# A minibinder for the Nudix domain of Arabidopsis mRNA-decapping enzyme subunit 2

The starting design is a 76-residue minibinder that lays a short strand and two helices against its target, the Nudix hydrolase domain of mRNA-decapping enzyme subunit 2 from Arabidopsis thaliana.

Target: CRVPVTGAIILDETYERCLLVKGWKGSSWSFPRGKKSKDEEDHACAIREVLEETGFDVSKLLKREEYIEFVFRQQRVRLYIVAGVTEDTVFAPLTKKEISEITWHRLDHLQPASNEVITHGVSGLKLYM

Starting design: ESPRVRFRFPRGNISLDEVAEEAAPLFREIIDDDDEDDDRLFLRGIVALLLFVLPFLRAERRREERERERRERERR

The predicted pose of the binder on its target:
Amino acid sequence: CRVPVTGAIILDETYERCLLVKGWKGSSWSFPRGKKSKDEEDHACAIREVLEETGFDVSKLLKREEYIEFVFRQQRVRLYIVAGVTEDTVFAPLTKKEISEITWHRLDHLQPASNEVITHGVSGLKLYM
Amino acid sequence: ESPRVRFRFPRGNISLDEVAEEAAPLFREIIDDDDEDDDRLFLRGIVALLLFVLPFLRAERRREERERERRERERR
């Protein structure tokens, strides 16, 4: 079994932008996340990894019931949705060796070209909110 | 078995069975044991799912606000 991964999707007050992090060596932008330690709960891991990678403590904003989760090849990934973080928040990684940049990105600039398929399928899907 | 994508909110789970089937090839190709770039998997695929979920998330937050306001009026 692969070690589970947890992190957060941090959104601004308008839900238009998300916070991404980037490593040093030609790495791609990604959501802050990391592998769980032994006996660590999912939400605790998400808070710890986000704090390490962005310097921001999401514990007051994180809702344990709001997340995106998927499993592939026995690795579970959970990203908690943390909304309402102002864009003027100051971010700095606690682990400077791993993170080179922390920047807000517009979601509509990141989306795949085929997002219309997802919208079209809403009427035929089972949704639990 | 194909990957499933789940969304969890205070009132329950969101299961997007058709979206999960449409997105499964994308996640399958990105999540590979030989692959060294996990970040690409999480970015584009997750953004597509997030954009799909956002209207439902916003609607849930509006319902919570209306319910809170109604309870406050009833207390007065």

Binder residues Arg6 to Phe9 pair, backbone to backbone, with the target stretch from Glu65 to Glu69. The long second helix supplies most of the side-chain contacts, facing a hydrophobic surface that includes target Phe31, Ile68, Phe70 and Leu107. The first helix reaches target Phe70, Phe72 and Leu125. All structures and binding outcomes here are computed predictions, not measurements.

## Trial 1: Leu43→Tyr

Binder Leu43, on the second helix, rests against target Leu20, Trp29 and Phe31. Tyrosine comes out level in the prediction, so the starting design stays. The ring keeps those partners and adds target Leu110, but binder Phe52 loses target Ile118 and Val122, which may offset the gain.

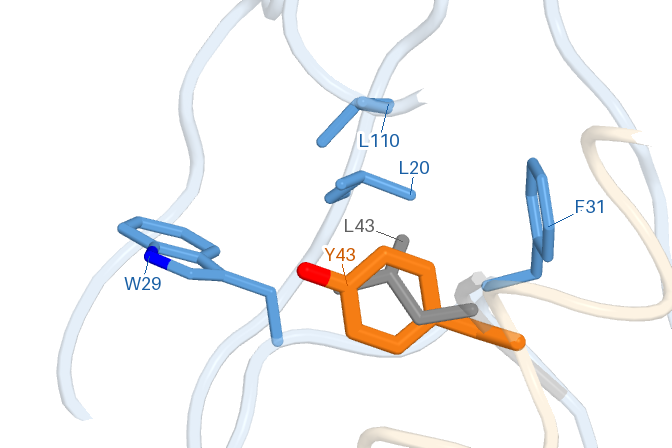
Leu43→Tyr, with the old side chain in gray, the new one in orange, and target Leu20, Trp29, Phe31 and Leu110 in blue. Here and below, any dashes link polar atoms that lie close in one sampled model; the description keeps to bonds found in a majority of the models.

## Trial 2: Arg40→Ala

Binder Arg40, early in the second helix, only grazes target Ser28. Predicted binding is about the same with alanine, and the mutation is dropped. Alanine also just brushes that serine, suggesting that arginine's length and charge contribute little.

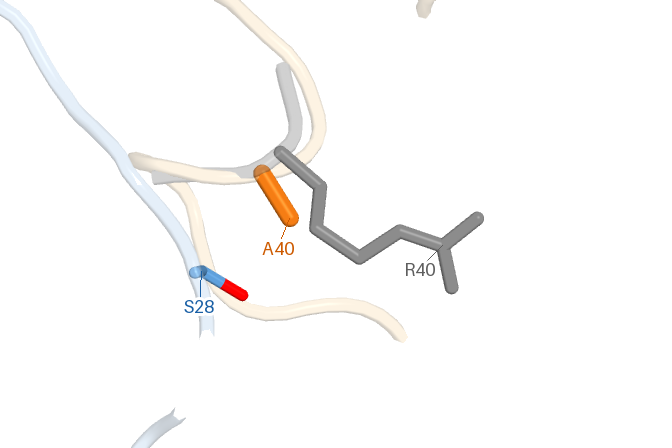
Arg40→Ala beside target Ser28.

## Trial 3: Arg40→Tyr + Val47→Thr

While binder Arg40 lies at the margin by target Ser28, Val47 nestles among target Phe31, Leu107, Leu110 and Gln111. The pair ties in silico and is not kept. Tyr40 remains marginal, and in a shifted pose Thr47 holds only target Leu110. Threonine may be tolerated because it is close to valine in size, despite its hydroxyl.

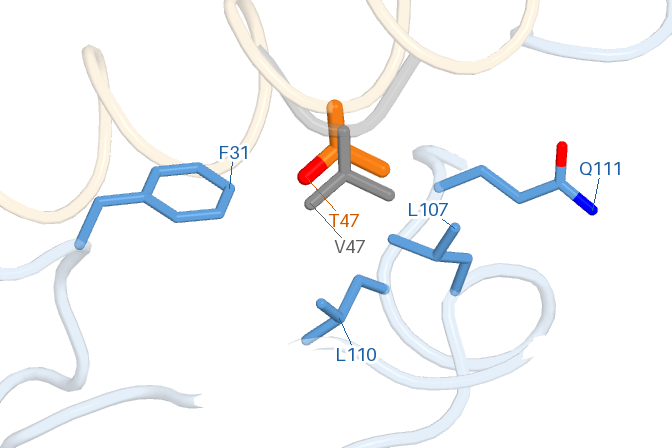
Val47→Thr among target Phe31, Leu107, Leu110 and Gln111.

## Trial 4: Arg8→Asn + Ala48→Ser

On the binder's strand, Arg8 lies against target Tyr67 and pairs with its backbone; on the second helix, Ala48 touches target Pro112. Together the mutations are expected neither to help nor to hurt, and both are dropped. Asn8 preserves the pairing and adds a hydrogen bond to the backbone of target Glu65, while Ser48 hardly reaches the proline. The strand pairing apparently does not need arginine.

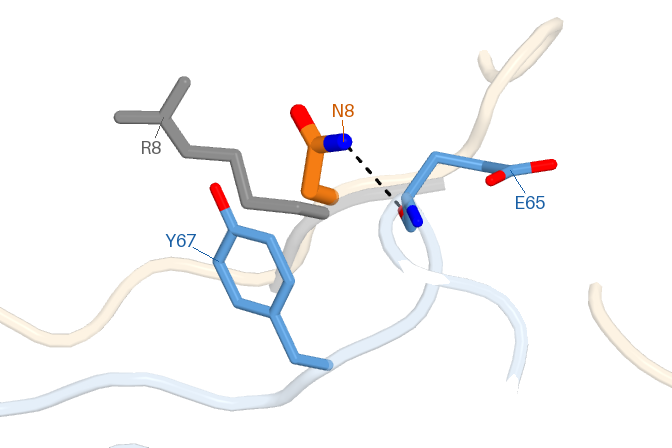
Arg8→Asn with target Glu65 and Tyr67.

## Trial 5: Ile46→Met + Leu54→Val

Binder Ile46 meets target Phe31, Phe70 and Leu79, and Leu54, two helical turns along, meets target Tyr15. The variant matches the best design so far in silico without replacing it. The pose shifts, both positions keep their partners, and Met46 adds target Ile68. Both changes preserve hydrophobic character, which probably explains the tolerance.

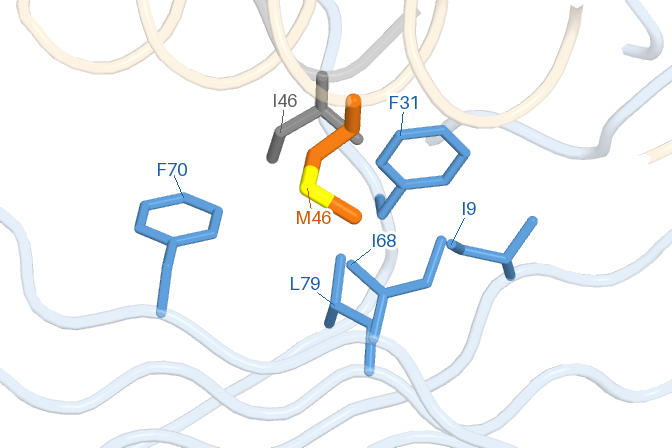
Ile46→Met among target Ile9, Phe31, Ile68, Phe70 and Leu79.

## Trial 6: Phe42→Gln + Leu54→Tyr

On the second helix, binder Phe42 contacts target Arg33, Phe70 and Val77, and Leu54 contacts target Tyr15. The prediction hardly moves, and neither mutation is retained. Gln42 hydrogen-bonds to target Arg33 and lies against Phe70 and Phe72, while binder Tyr54 adds a hydrogen bond to target Glu16. These bonds may only repay the cost of shedding water, and binder Ile46 and Val47 lose some packing.

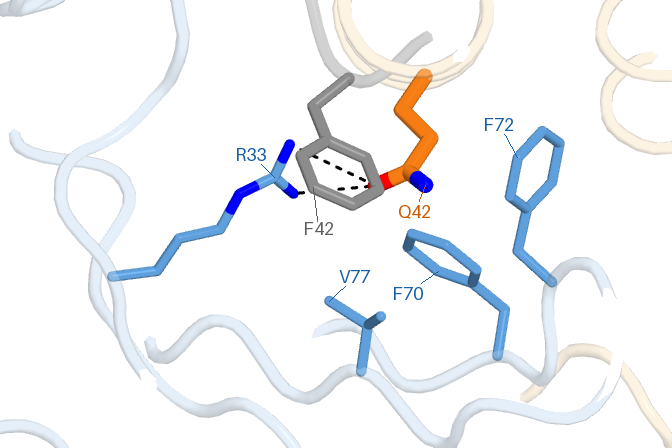
Phe42→Gln with target Arg33, Phe70, Phe72 and Val77.

## Trial 7: Phe7→Met

Phe7 extends from the binder's strand to target Ile68. Methionine gives a comparable predicted binder and is set aside. It reaches the same isoleucine, although the pose shifts and contacts with target Ile118, Val122 and Leu125 are lost elsewhere. An aromatic ring seems dispensable here.

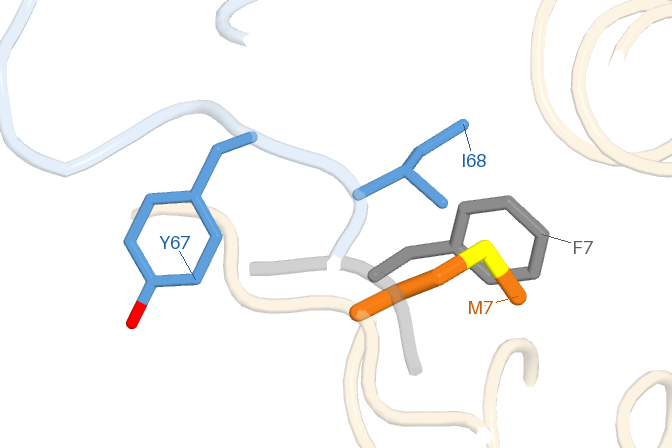
Phe7→Met beside target Tyr67 and Ile68.

## Trial 8: Arg11→Glu + Leu51→Met

Arg11, in a binder loop, has no lasting target partner, and Leu51 on the second helix touches target Gln111. The pair is neutral in the prediction and is discarded. Met51 adds target Leu107, to no evident benefit. Glu11 stays free of the target, which is probably why the charge reversal is tolerated.

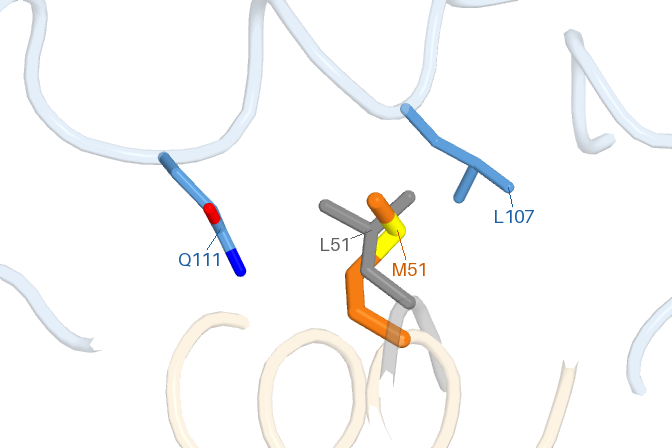
Leu51→Met with target Leu107 and Gln111.

## Trial 9: Val47→Phe

Binder Val47 is surrounded by target Phe31, Leu107, Leu110 and Gln111. The phenylalanine variant is a poorer predicted binder, so valine stays. The complex cannot be placed reliably enough to read new contacts. Since the similarly sized threonine is tolerated alongside Arg40→Tyr, the likely problem is a ring too bulky for this space.

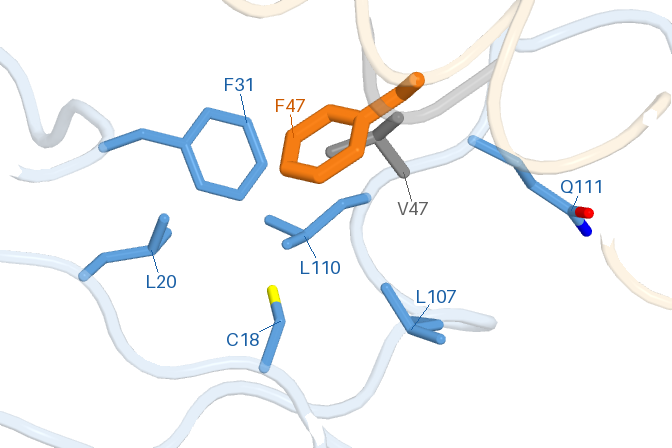
Val47→Phe with target Cys18, Leu20, Phe31, Leu107, Leu110 and Gln111.

## Trial 10: Phe42→Ile + Glu65→Arg

Binder Phe42 sits against target Arg33, Phe70 and Val77, whereas the binder's Glu65, far down the second helix, makes no persistent contact. This pair outperforms the starting design in silico and becomes the best design so far.

Ile42 lies against target Phe70 and Phe72, and binder Arg65 remains unengaged. Nearby, binder Asp34 gains a salt bridge to target Arg73, Asp38 reaches target Phe72, and Ile46 reaches target Ile68. A smaller residue that is still hydrophobic may seat this end of the helix better. The charge reversal could also act at a distance, however, so neither mutation can take the credit alone.

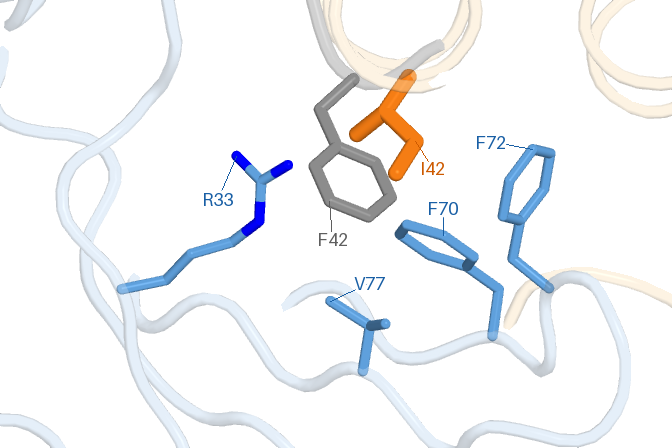
Phe42→Ile with target Arg33, Phe70, Phe72 and Val77.

## Trial 11: Leu49→Ile

In the updated design, Leu49 on the binder's second helix touches target Ile68. Isoleucine makes no appreciable difference to predicted binding, and leucine is retained. The same contact persists, suggesting that either branching pattern fits.

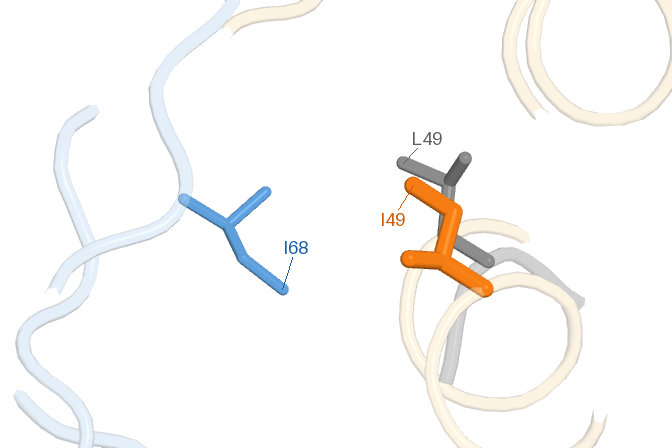
Leu49→Ile beside target Ile68.

## Trial 12: Phe7→Leu + Leu50→Val

Binder Phe7 now contacts target Ile81, while Leu50 on the second helix only skims target Ile9, Ile68 and Leu107. The computed result is a tie, and the pair is dropped. Val50 settles against target Ile9 and Leu107, but Leu7 makes only glancing contact and binder Asp34 loses its salt bridge. Gains and losses may cancel.

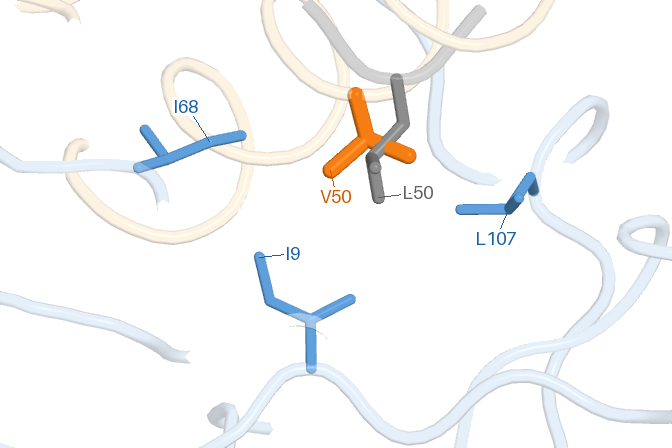
Leu50→Val among target Ile9, Ile68 and Leu107.

## Trial 13: Pro3→Arg

Pro3, near the binder's N-terminus, brushes target Phe70. Arginine performs about equally in silico and is not adopted. It finds no stable partner, so this position probably contributes little to the interface.

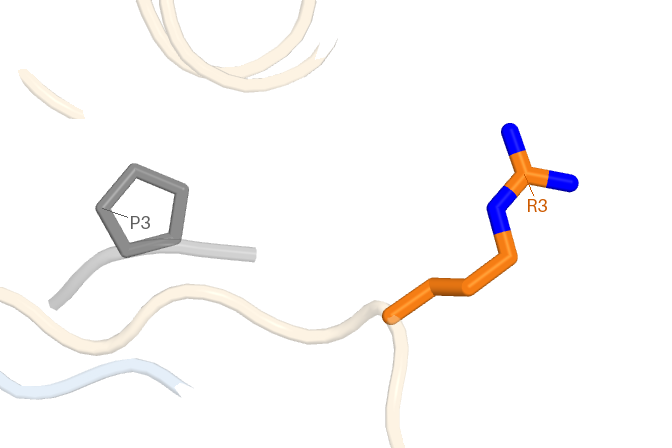
Pro3→Arg, with the old binder overlaid on the new pose and no target residue near enough to draw.

## Trial 14: Leu43→Tyr

With Ile42 beside it, binder Leu43 contacts target Leu20, Trp29, Phe31 and Leu110. Tyrosine comes out ahead in the prediction and joins Ile42 and Arg65 in the best design so far.

The ring keeps target Leu20, Trp29 and Phe31 and trades Leu110 for Ser30. As the pose shifts, binder Leu26 gains target Leu125, Val47 regains target Phe31, and Leu49 picks up target Phe70, which binder Ile42 releases. The same mutation is neutral in trial 1, so its value depends on the background. Plausibly, the smaller neighbor at position 42 lets the helix settle around the larger ring.

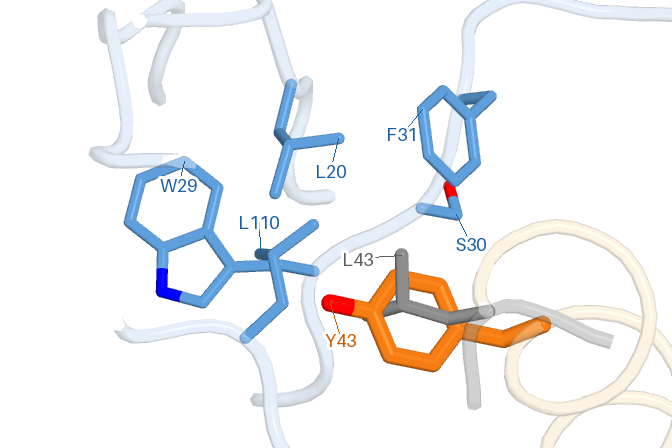
Leu43→Tyr among target Leu20, Trp29, Ser30, Phe31 and Leu110.

## Trial 15: Asp33→Asn

Asp33, in the loop between the binder's helices, has no regular contact with the target. Removing its charge leaves predicted binding essentially unchanged, and aspartate stays. Asparagine likewise finds no partner, which fits a position outside the interface, although binder Leu26 loses target Leu125.

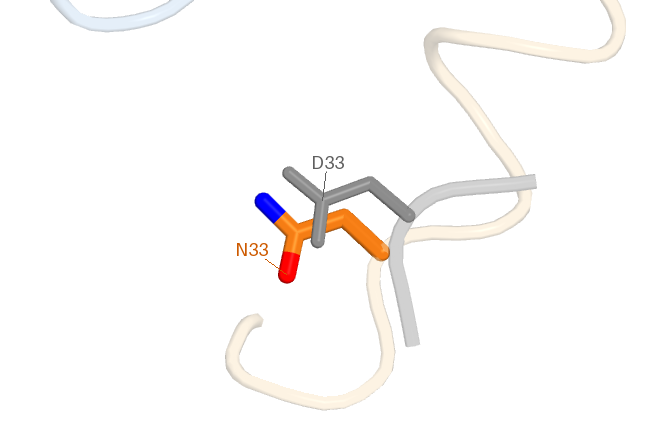
Asp33→Asn, with no target residue close enough to show.

## Trial 16: Phe7→Leu

In the current pose, binder Phe7 leans on target Glu66. Leucine yields an equivalent predicted binder and is not carried forward. It contacts target Ile68, and binder Phe9 recovers a backbone hydrogen bond with target Glu65. As with methionine, another hydrophobic side chain seems to serve about as well.

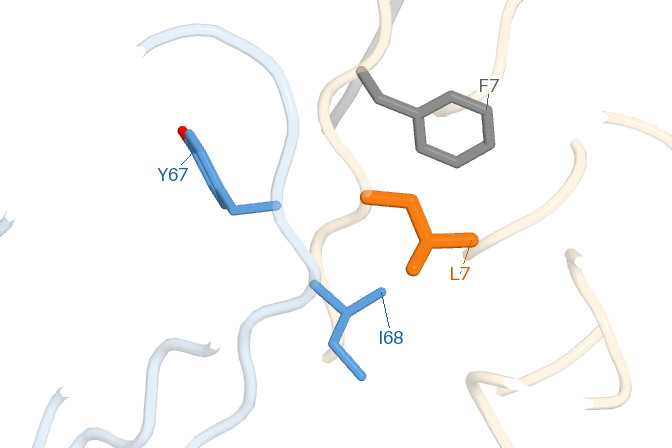
Phe7→Leu near target Tyr67 and Ile68, with the old binder overlaid on the new pose.

## Trial 17: Arg61→Leu

Binder Arg61, late in the second helix, hydrogen-bonds to the backbone of target Glu13 and lies along Thr14 and Tyr15. Leucine draws level in silico, leaving arginine in place. It gives up the hydrogen bond but keeps both packing partners, so arginine's aliphatic stem may matter more than its charged tip.

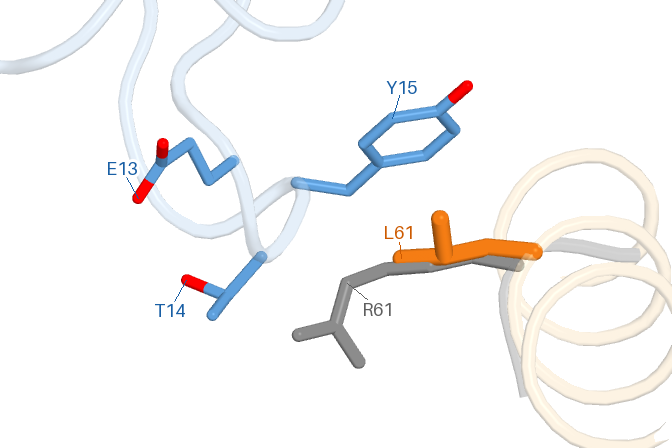
Arg61→Leu with target Glu13, Thr14 and Tyr15.

## Trial 18: Ile46→Leu

Binder Ile46 now sits among target Ile9, Phe31, Phe70 and Leu79. The swap is expected to have little effect and is not kept. Leucine loses target Ile9 but holds the others. Taken with the earlier methionine, this suggests a site that accepts several medium-sized hydrophobic shapes.

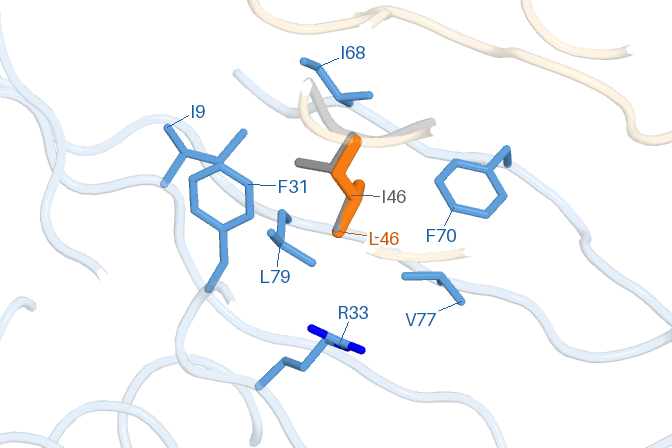
Ile46→Leu among target residues including Ile9, Phe31, Phe70 and Leu79.

## Trial 19: Arg4→Ser

Arg4, just before the binder's strand, makes both a backbone hydrogen bond and a salt bridge with target Glu69. The serine variant is a better predicted binder and becomes the best design so far.

Ser4 pairs instead with the backbone of target Val71, while binder Arg6 engages target Glu69 through both backbone and charge. A small residue may let the pairing run farther along the target's strand, and it may also ease crowding of positive charge in this arginine-rich segment of the binder.

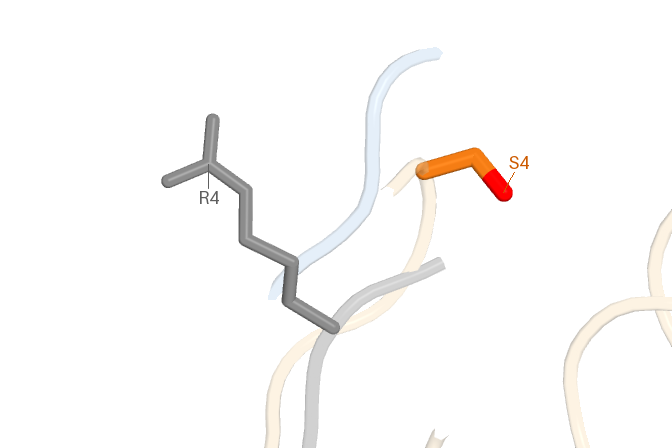
Arg4→Ser, with the old binder overlaid on the new pose and no target residue near enough to draw.

## The final design: Arg4→Ser + Phe42→Ile + Leu43→Tyr + Glu65→Arg

The best design overall comes from trial 19. It is a far better predicted binder than the start, and its interface is modelled with confidence.

Final design: ESPSVRFRFPRGNISLDEVAEEAAPLFREIIDDDDEDDDRLIYRGIVALLLFVLPFLRAERRRERRERERRERERR

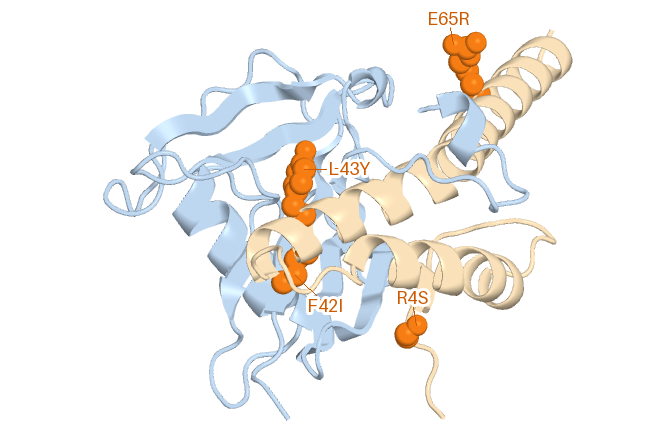
The whole final complex, with the target in pale blue, the binder in pale orange, and the side chains that differ from the start as orange spheres.

## What this target wants from a binder

The predictions favor a binder that pairs its backbone with the target from Glu65 to Val71, here through binder positions 4, 6, 8 and 9. Serine is preferred to arginine at position 4, while position 7 accepts phenylalanine, methionine or leucine.

They also favor a hydrophobic helix face, built on binder positions 42, 43, 46, 47, 49 and 50, over target Phe31, Phe70, Phe72 and their neighbors. The preferred combination has isoleucine at 42, tested only together with Arg65, and tyrosine at 43, which is expected to help in that background but not in the starting one. Medium-sized aliphatic residues suit 46, 49 and 50, and 47 should stay compact. At the rim, binder Asp34 and Asp38 complement target Arg73, and binder Asp39 complements target Arg33.

The main thing to avoid is a bulky ring at binder position 47. Changes at peripheral positions 3, 11, 33 and 40 bring no predicted gain, and an added contact or hydrogen bond is best judged by what happens to the rest of the interface.